# Fitting an antibody to the helices of a NifU family protein

A tyrosine stands out on the helical face of this bacterial NifU family protein, its aromatic ring set among aliphatic and polar side chains. Here an antibody Fv is remodelled against that face, with each trial compared against the running best. Nothing below is measured: every structure and outcome is a computed prediction.

Target: MDTIEKIKTIINLIKPYIIADGGDLQFVDYLDGIVYIRMLGTCAGCPMRRITFNNTIKANIMDQVDEVKDVVLLTD

Starting design: VH: QVQLQQSGPELVKPGASVKMSCKASGYTFTDYTIGWVKQRTGQGLEWIGEIDPEYGIAYYNEKFKDKATLTADKSSNTAYMQLSSLTSEDSAVYFCARSEDGKLPRYDYWGQGTTVTVSS VL: DIELTQSPASLSASVGETVTITCRASGNILISLAWYQQKQGKSPQLLVYKASKLADGVPSRFSGSGSGTQYSLKINSLQPEDFGSYYCQHSDAGLRVTFGGGTKLEIK

A model of the two together, with the target as the first chain:
């Protein structure tokens, strides 16, 4: 499974948890070892939820895809 | 040398509460989360929850969300678990264990366990 | 929620034998599986993480494998210190942890 397929698979596993809390995630790009993801919805309006989602997203992606160097969360 | 030192055994009556501690040493406390695991005599391991000591954010097994409260004190490098409304079902050994922050939970160092006995 | 079913619940084996313990997940999990050893009266110890990575200090006679719903812990050339209980563990995408029911390994 290529790197982008791994990342998208993991995002799909995370999305139900994010959607249940009123947010959403969107894969944007993978470039030079960095994953770009857009966080949507009420996640951006709640600092504690952003911290929780950031920890969840990074743990799932970076721990499971060794070639990923960082995950950047873009906001609207 | 990484160490998680747990508080001593507790003998308590039904309906009471108990608060136990897990003191960390030998590493940077806020770089790791602290998980809590229940084990009844002769039984398997049951995950209670986990706390991120940097932000005080706790995650709970749904079964324990009304039973356990997880807190942490960064100034003393100590995590705490309080169990409320104790019954005989709460008699067990309770372990704390650490997991590296930013990783999926896996517990590389464990405390020695705190035995809680609930008796009438 | 993902359930983990370990088998066998118990087994006996002689020193020098090779044994395999299995952990079946109720749904597809990627590689987020760990294995622990717990000796009688002691705390658990991490053996394997990410399905196949050995934790520091774990002898090479231990190996983990599997993907999807089927995972195994193999112990080559059993030693007397290997008896005890073994648990698999899964961490879901919400960072919640589940343990398998355990396998008790007794040395003949």
């Amino acid at each position: 499974m290529d790197t982008i397929e791994k990342i998208k698979t993991i995002i799909n596993l995370i999305k139900p948890y994010i959607i249940a809390d009123g947010g959403d995630l969107q894969f944007v790009d993978y470039l030079d070892g960095i994953v770009y993801i857009r966080m949507l919805g009420t996640c951006a309006g709640c600092p504690m939820r952003r911290i929780t989602f950031n920890n969840t997203i990074k743990a799932n992606i970076m721990d499971q895809v060794d070639e990923v160097k960082d995950v950047v969360l873009l906001t609207d | 040398q990484v160490q998680l030192q747990q508080s001593g055994p507790e003998l308590v009556k039904p309906g009471a509460s108990v608060k136990m501690s897990c003191k960390a040493s030998g590493y940077t406390f806020t770089d790791y989360t602290i998980g809590w695991v229940k084990q009844r005599t002769g039984q398997g391991l049951e995950w209670i929850g986990e706390i991120d000591p940097e932000y005080g954010i706790a995650y709970y097994n749904e079964k324990f969300k009304d039973k356990a409260t997880l807190t942490a004190d960064k100034s003393s490098n100590t995590a705490y678990m309080q169990l409320s409304s104790l019954t005989s079902e709460d008699s067990a050994v309770y372990f704390c264990a650490r997991s590296e922050d930013g990783k999926l939970p896996r517990y590389d160092y464990w405390g020695q366990g705190t035995t809680v006995t609930v008796s009438s | 929620d993902i359930e983990l079913t370990q088998s066998p619940a118990s087994l006996s084996a002689s020193v020098g034998e090779t044994v395999t313990i299995t952990c079946r997940a109720s749904g597809n999990i990627l590689i987020s599986l760990a294995w622990y050893q717990q000796k009688q009266g002691k705390s658990p110890q991490l053996l394997v993480y990410k399905a196949s990575k050995l934790a520091d200090g774990v002898p090479s006679r231990f190996s983990g494998s599997g993907s999807g719903t089927q995972y195994s812990l193999k112990i080559n050339s059993l030693q007397p210190e290997d008896f005890g209980s073994y648990y698999c563990q899964h961490s879901d995408a919400g960072l919640r942890v589940t343990f398998g029911g355990g396998t008790k390994l007794e040395i003949k």

Binder residues carry VH or VL and are numbered sequentially along each chain, while unprefixed residues belong to the target. At the start, VL A93 lies against L13, I14 and Y17, and VL L30 against I10. VH L104 covers A59, N60, D63 and Q64. VH R106 and VL K50 form salt bridges with D63 and D66 respectively.

## CDR-H2 beside I51

Trial 1: what do VH Y55R and VH Y59L do in CDR-H2?

Result: the design is level with the running best by the score. The tyrosines rest on I51 and T52 respectively, whereas the arginine only grazes M48, I51 and N55 and the leucine finds no lasting partner. Neither ring seems essential, and the starting design stays.

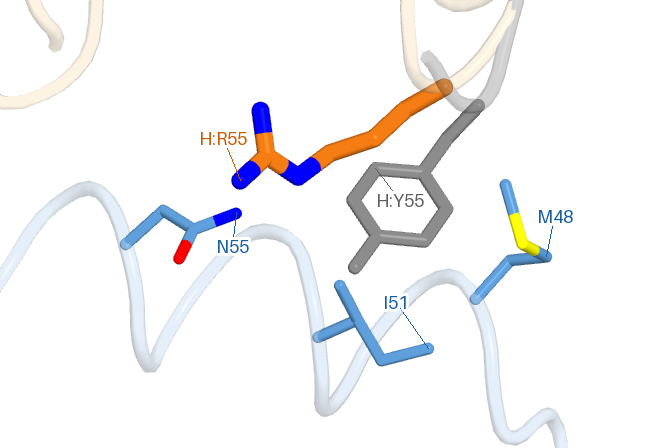
VH Y55R near M48, I51 and N55, with the old side chain gray, the new one orange and target residues blue. Only one of the repeated predictions is pictured each time, with dashes for its possible hydrogen bonds; the text follows the consensus of the predictions, so the two can differ.

## CDR-L1 and its neighbours

Trial 2: how does the design take VL L30E in CDR-L1 with VL R96D in CDR-L3?

Result: it is far inferior by the score. The leucine had lain against I10 and the arginine had brushed Y17, but the variant cannot be placed reliably. A carboxylate is costly to bury against isoleucine, though the charge reversal at VL 96 could matter as much.

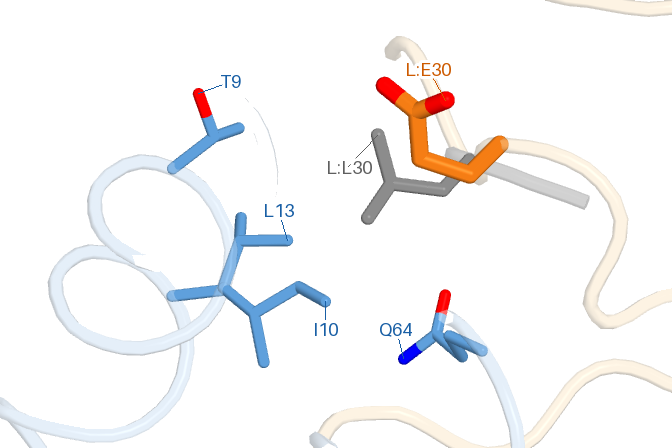
VL L30E with T9, I10, L13 and Q64.

Trial 3: what about VL L30D, paired with VL G94K in CDR-L3?

Result: this pair is inferior by the score. The aspartate gives up I10 and just reaches Q64. The lysine lies along Y17, which glycine only skimmed, but VL D92 loses its hydrogen bond to that tyrosine. VL A93 also leaves L13, and VH L104 leaves Q64. Both trials with an acid at VL 30 suggest that a nonpolar residue suits it better.

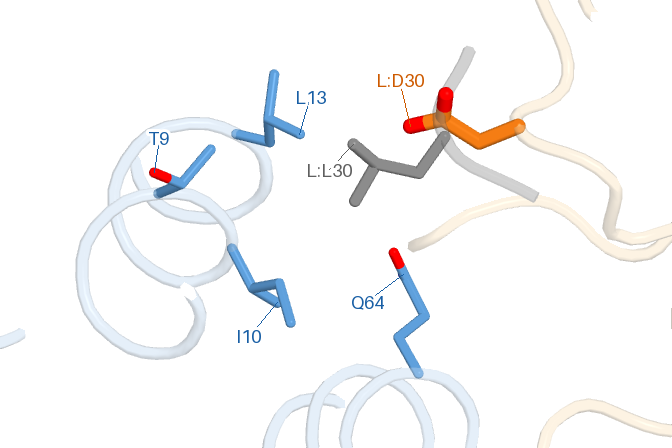
VL L30D with T9, I10, L13 and Q64.

Trial 4: how do VH P105W in CDR-H3 and VL L30V fare?

Result: by the score they are superior, and both are carried forward. The tryptophan brushes T56, where proline had no regular partner, and the shorter valine sits on T9 instead of I10.

The antibody shifts as a whole. VL D1 now hydrogen-bonds to Y17, VL I2 meets L13 and VL N28 meets T9. In exchange, VH L104 loses Q64 and its backbone bond to D63, and VL A93 loses L13. The gain may come from this new seating more than from either side chain's own contacts.

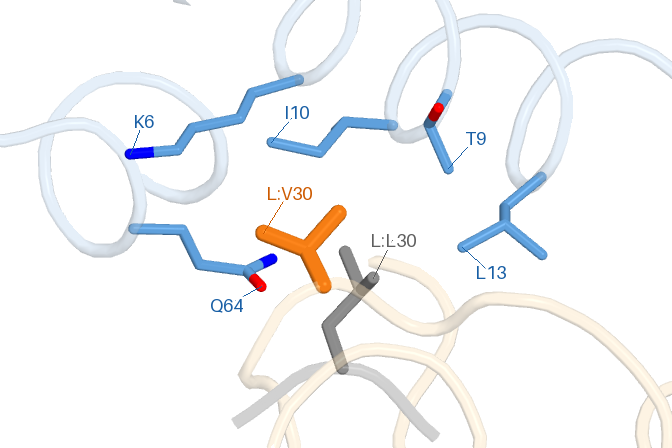
VL L30V with K6, T9, I10, L13 and Q64.

Trial 5: what follows from VH I57M in CDR-H2 and VL G94F?

Result: the variant is far inferior by the score. The isoleucine had rested on M48 and the glycine had just touched T56; now no dependable binding mode emerges. Methionine keeps the nonpolar character, so the likelier trouble is a large ring replacing glycine in a turn.

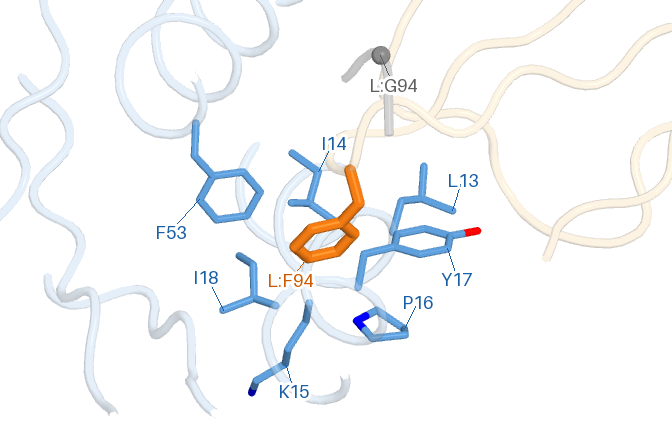
VL G94F laid onto the earlier design's pose, near L13, I14, Y17 and F53.

Trial 6: what happens with the neighbouring replacements VL I29L and VL V30I?

Result: the score puts them far inferior to the running best. VL I29 had lightly touched L13 and Q64, and VL V30 had lain on T9. The variant's placement is uncertain, and these contacts do not explain so large a loss from such mild changes.

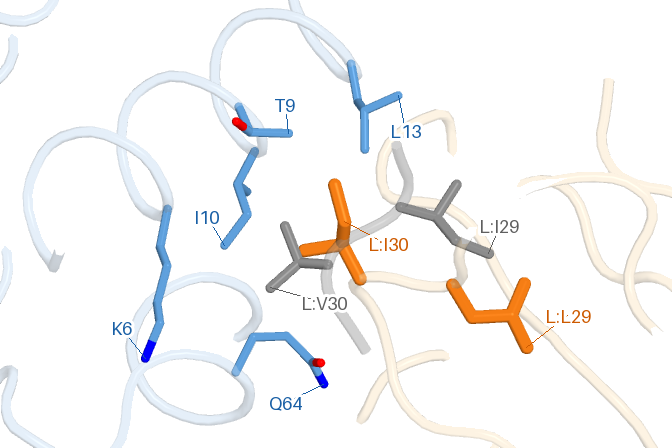
VL V30I and VL I29L with K6, T9, I10, L13 and Q64.

## The third loops along N60 and D63

Trial 7: how does CDR-H3 respond to VH L104T and VH R106N?

Result: the design is far inferior by the score. Before, the leucine covers N60 and D63 while the arginine pairs with D63; afterwards, the complex cannot be modelled with confidence. Threonine offers less nonpolar surface and asparagine has no charge, so both probably weaken the predicted hold on this helix.

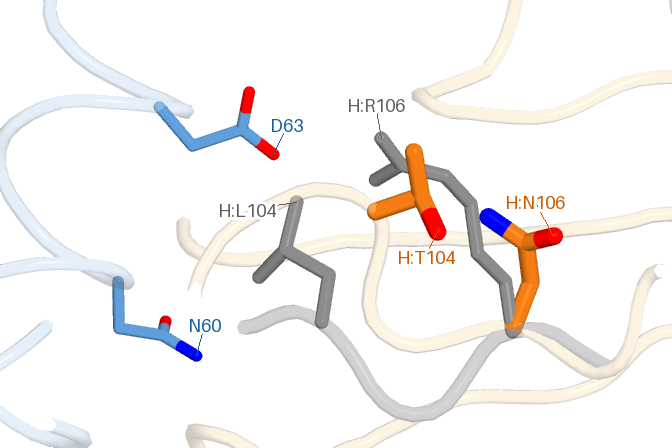
VH L104T and VH R106N laid onto the earlier design's pose, beside N60 and D63.

Trial 8: what comes of VH W105M with VL S32G in CDR-L1?

Result: this too is far inferior by the score. The tryptophan had grazed T56 and the serine's backbone had bonded to Q64, but the variant has no trustworthy placement. Glycine retains those backbone atoms yet may loosen the loop, and the tryptophan's bulk may help shape CDR-H3.

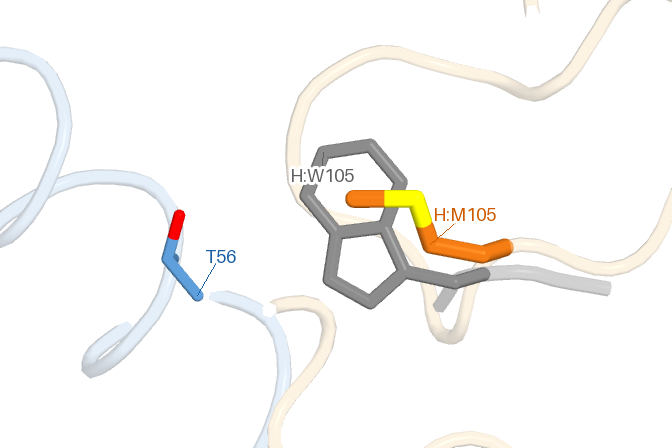
VH W105M beside T56.

Trial 9: how does VH I57M do alongside VL A93G in CDR-L3?

Result: the pair is superior by the score and joins the running best. Methionine reaches R49, where isoleucine lay on M48. Glycine gives up alanine's packing against I14 and N60 and makes a backbone hydrogen bond to N60. Either change could supply the gain, but methionine's presence here points to VL G94F as the problem in trial 5.

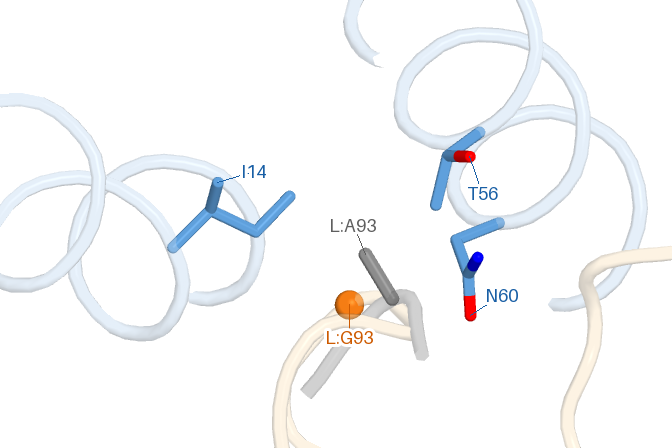
VL A93G with I14, T56 and N60.

Trial 10: what do VH L104P and VL G94F do together?

Result: by the score, the combination is far inferior. The leucine had spanned A59, N60 and D63, and the glycine had skimmed T56 and N60. No convincing arrangement replaces them. Proline restricts the backbone and phenylalanine needs room, so both loops may be disturbed at once.

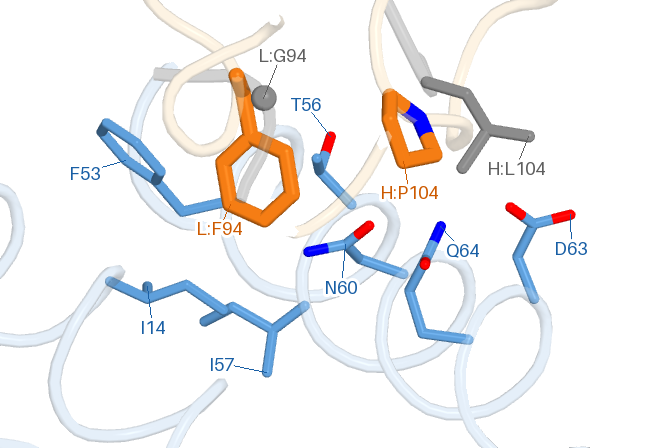
VH L104P and VL G94F with I14, F53, T56, N60 and D63.

Trial 11: what is the effect of VH D52S in CDR-H2 and VL L95I in CDR-L3?

Result: the design is inferior by the score. Serine loses the aspartate's faint contact with T52, while isoleucine meets Y17 and F53 just as leucine does. Such similar contacts leave the loss unexplained.

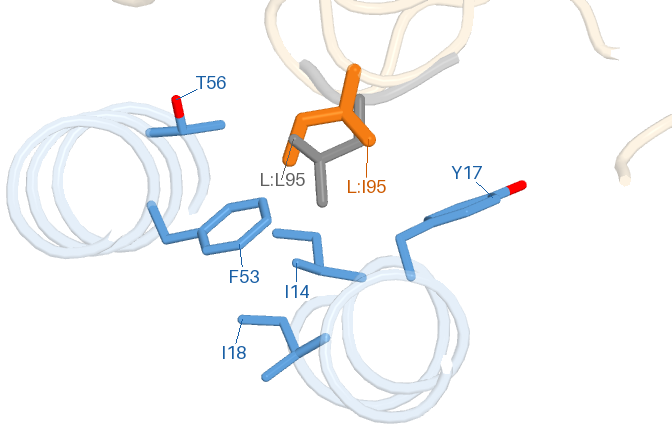
VL L95I with I14, Y17, I18, F53 and T56.

Trial 12: what if two acids become leucines, VH E100L in CDR-H3 and VL D92L in CDR-L3?

Result: this version is superior by the score, and both replacements are kept. VL 92 trades its hydrogen bond and packing with Y17 for contact with L13, a natural partner for leucine. VL L95 gains I14, VL S32 gains Q64 and VH K103 gains A59, while VH Y55 leaves M48.

VH 100 has no persistent target contact in either form. Better nonpolar coverage is a plausible cause, though removing negative charge could also help against a target bearing D63 and D66.

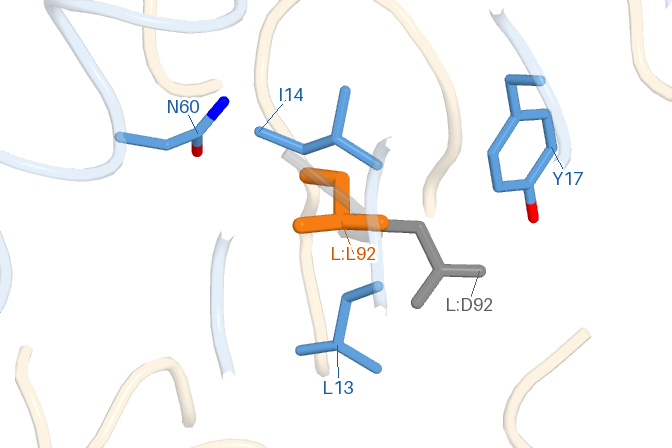
VL D92L with L13, I14, Y17 and N60.

Trial 13: how does VH L104P fare with VH T33D in CDR-H1?

Result: the score ranks it inferior. Proline keeps N60 and D63 but misses A59, and VH K103 loses both N55 and A59. Neither residue at VH 33 engages the target steadily. New backbone bonds from VL I31 and VL S32 to Q64 do not compensate, which fits a preference for leucine's reach at VH 104.

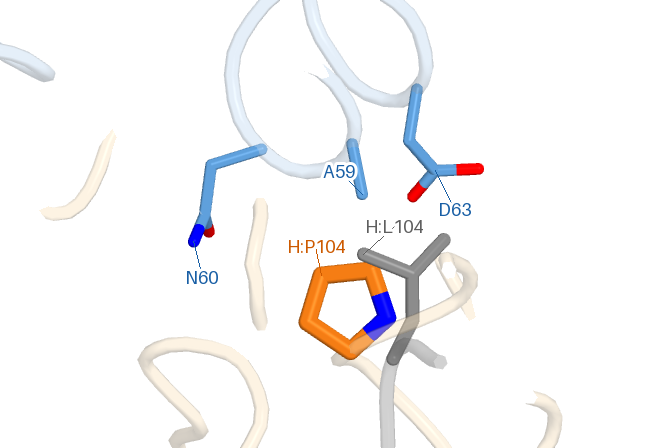
VH L104P with A59, N60 and D63.

## Across the light-chain loops and CDR-H3

Trial 14: what do VH R106K and VL N28Y in CDR-L1 bring?

Result: an inferior design by the score. Lysine keeps the positive charge but not the salt bridge to D63, perhaps because it lacks arginine's reach and broad hydrogen-bonding head. Tyrosine only grazes T9 and L13, whereas asparagine fits against M1 and T9. CDR-H2 gains contacts, but VH K103 loses its own.

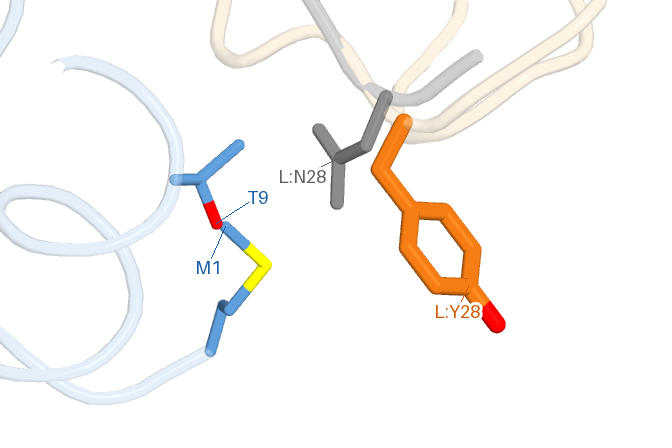
VL N28Y with M1 and T9.

Trial 15: what happens when VL V30L and VL G93A restore two starting residues?

Result: the score is about unchanged, and the running best stays. Leucine covers K6, T9 and I10 as valine does, exchanging Q64 for M1. Alanine preserves the backbone bond to N60. This suggests that neither valine nor glycine is indispensable in the present setting.

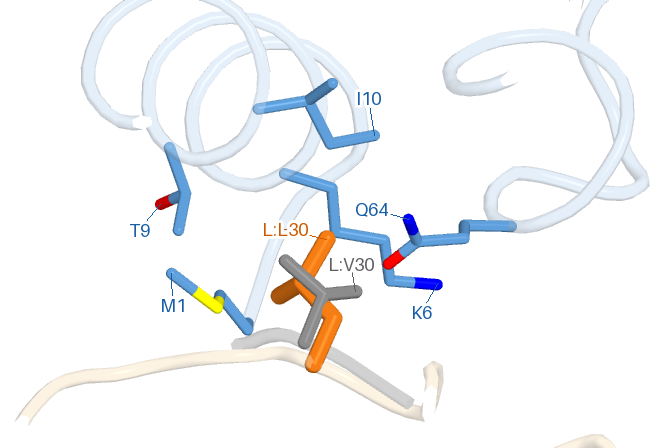
VL V30L with M1, K6, T9, I10 and Q64.

Trial 16: how does VL G94F behave with VH E54D in CDR-H2?

Result: it comes out inferior by the score. The ring settles on N55, which glycine only brushed, but VL G93 loses its bond to N60, VL V30 leaves K6 and VL S32 leaves Q64. Neither acid at VH 54 has a stable target contact, so the ring probably displaces the light-chain loops.

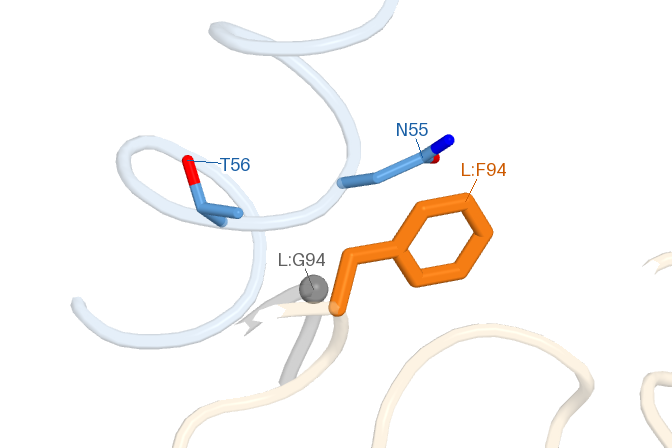
VL G94F with N55 and T56.

Trial 17: what do VL S91Q and VL L92F do in CDR-L3?

Result: by the score, they are inferior to the running best. Glutamine grazes N60 just as serine does, and phenylalanine adds Y17 to leucine's contact with L13. The contacts show no reason for the drop, although two larger neighbours could crowd the loop.

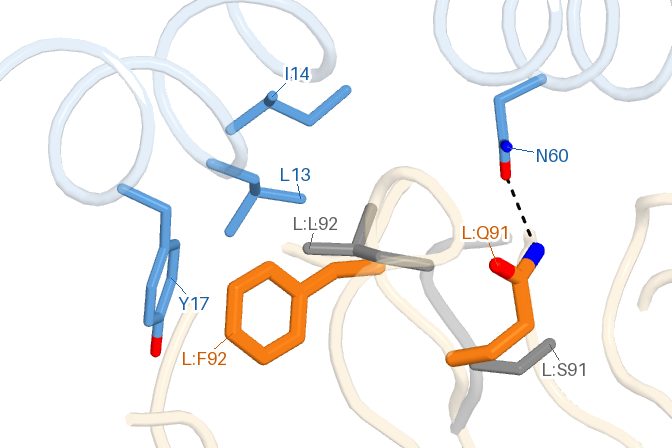
VL L92F and VL S91Q with L13, I14, Y17 and N60.

Trial 18: what about VH K103R in CDR-H3 with VL G93P?

Result: the two designs are roughly tied by the score, so neither replacement is kept. Arginine only skims N55, where lysine lies on N55 and A59. Proline retains the backbone bond to N60 and also packs against it. Since proline has no amide hydrogen to donate, that bond presumably uses the carbonyl.

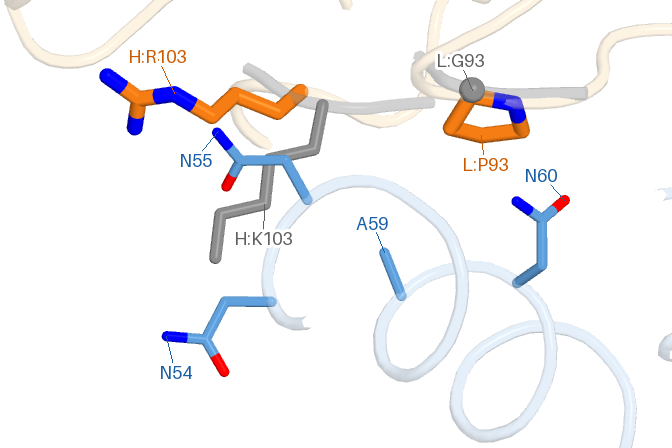
VL G93P and VH K103R with N54, N55, A59 and N60.

## The whole interface

The overall best is the design from trial 12, far superior to the start by the score and with a confidently predicted interface. It carries VH I57M, E100L and P105W, and VL L30V, A93G and D92L.

Final design: VH: QVQLQQSGPELVKPGASVKMSCKASGYTFTDYTIGWVKQRTGQGLEWIGEIDPEYGMAYYNEKFKDKATLTADKSSNTAYMQLSSLTSEDSAVYFCARSLDGKLWRYDYWGQGTTVTVSS VL: DIELTQSPASLSASVGETVTITCRASGNIVISLAWYQQKQGKSPQLLVYKASKLADGVPSRFSGSGSGTQYSLKINSLQPEDFGSYYCQHSLGGLRVTFGGGTKLEIK

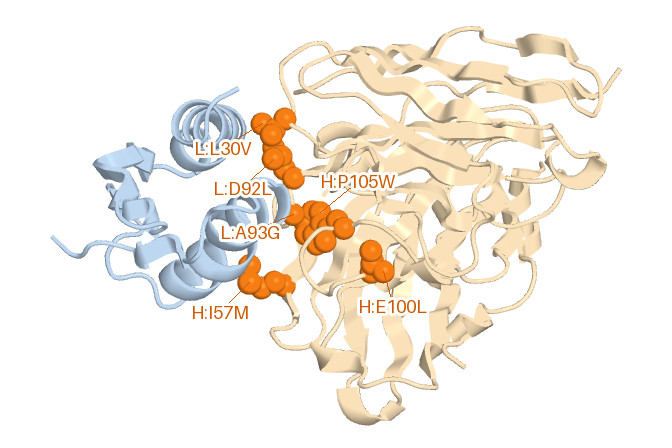
The final complex, with the target pale blue, the binder pale orange and side chains that differ from the start as orange spheres.

Replacements come in pairs throughout, so preferences at single positions are inferences. The predictions favor aliphatic side chains over the stretch from T9 to Y17: valine or leucine at VL 30, leucine at VL 92 against L13, and leucine at VL 95 against I14 and Y17. VL 93 bonds to N60 through its backbone and accepts glycine, alanine or proline.

On the neighbouring helix, they favor leucine at VH 104 across A59, N60 and D63, and arginine at VH 106 for the salt bridge to D63. VL K50 supplies the positive partner for D66. Tryptophan at VH 105 is worth retaining despite its light contact, while the CDR-H2 tyrosines look more negotiable.

The predictions argue against acids at VL 30, large residues in place of VL G94, and shorter side chains at VH 104 or VH 106. An added contact seems of little value here if it unseats the loops around it.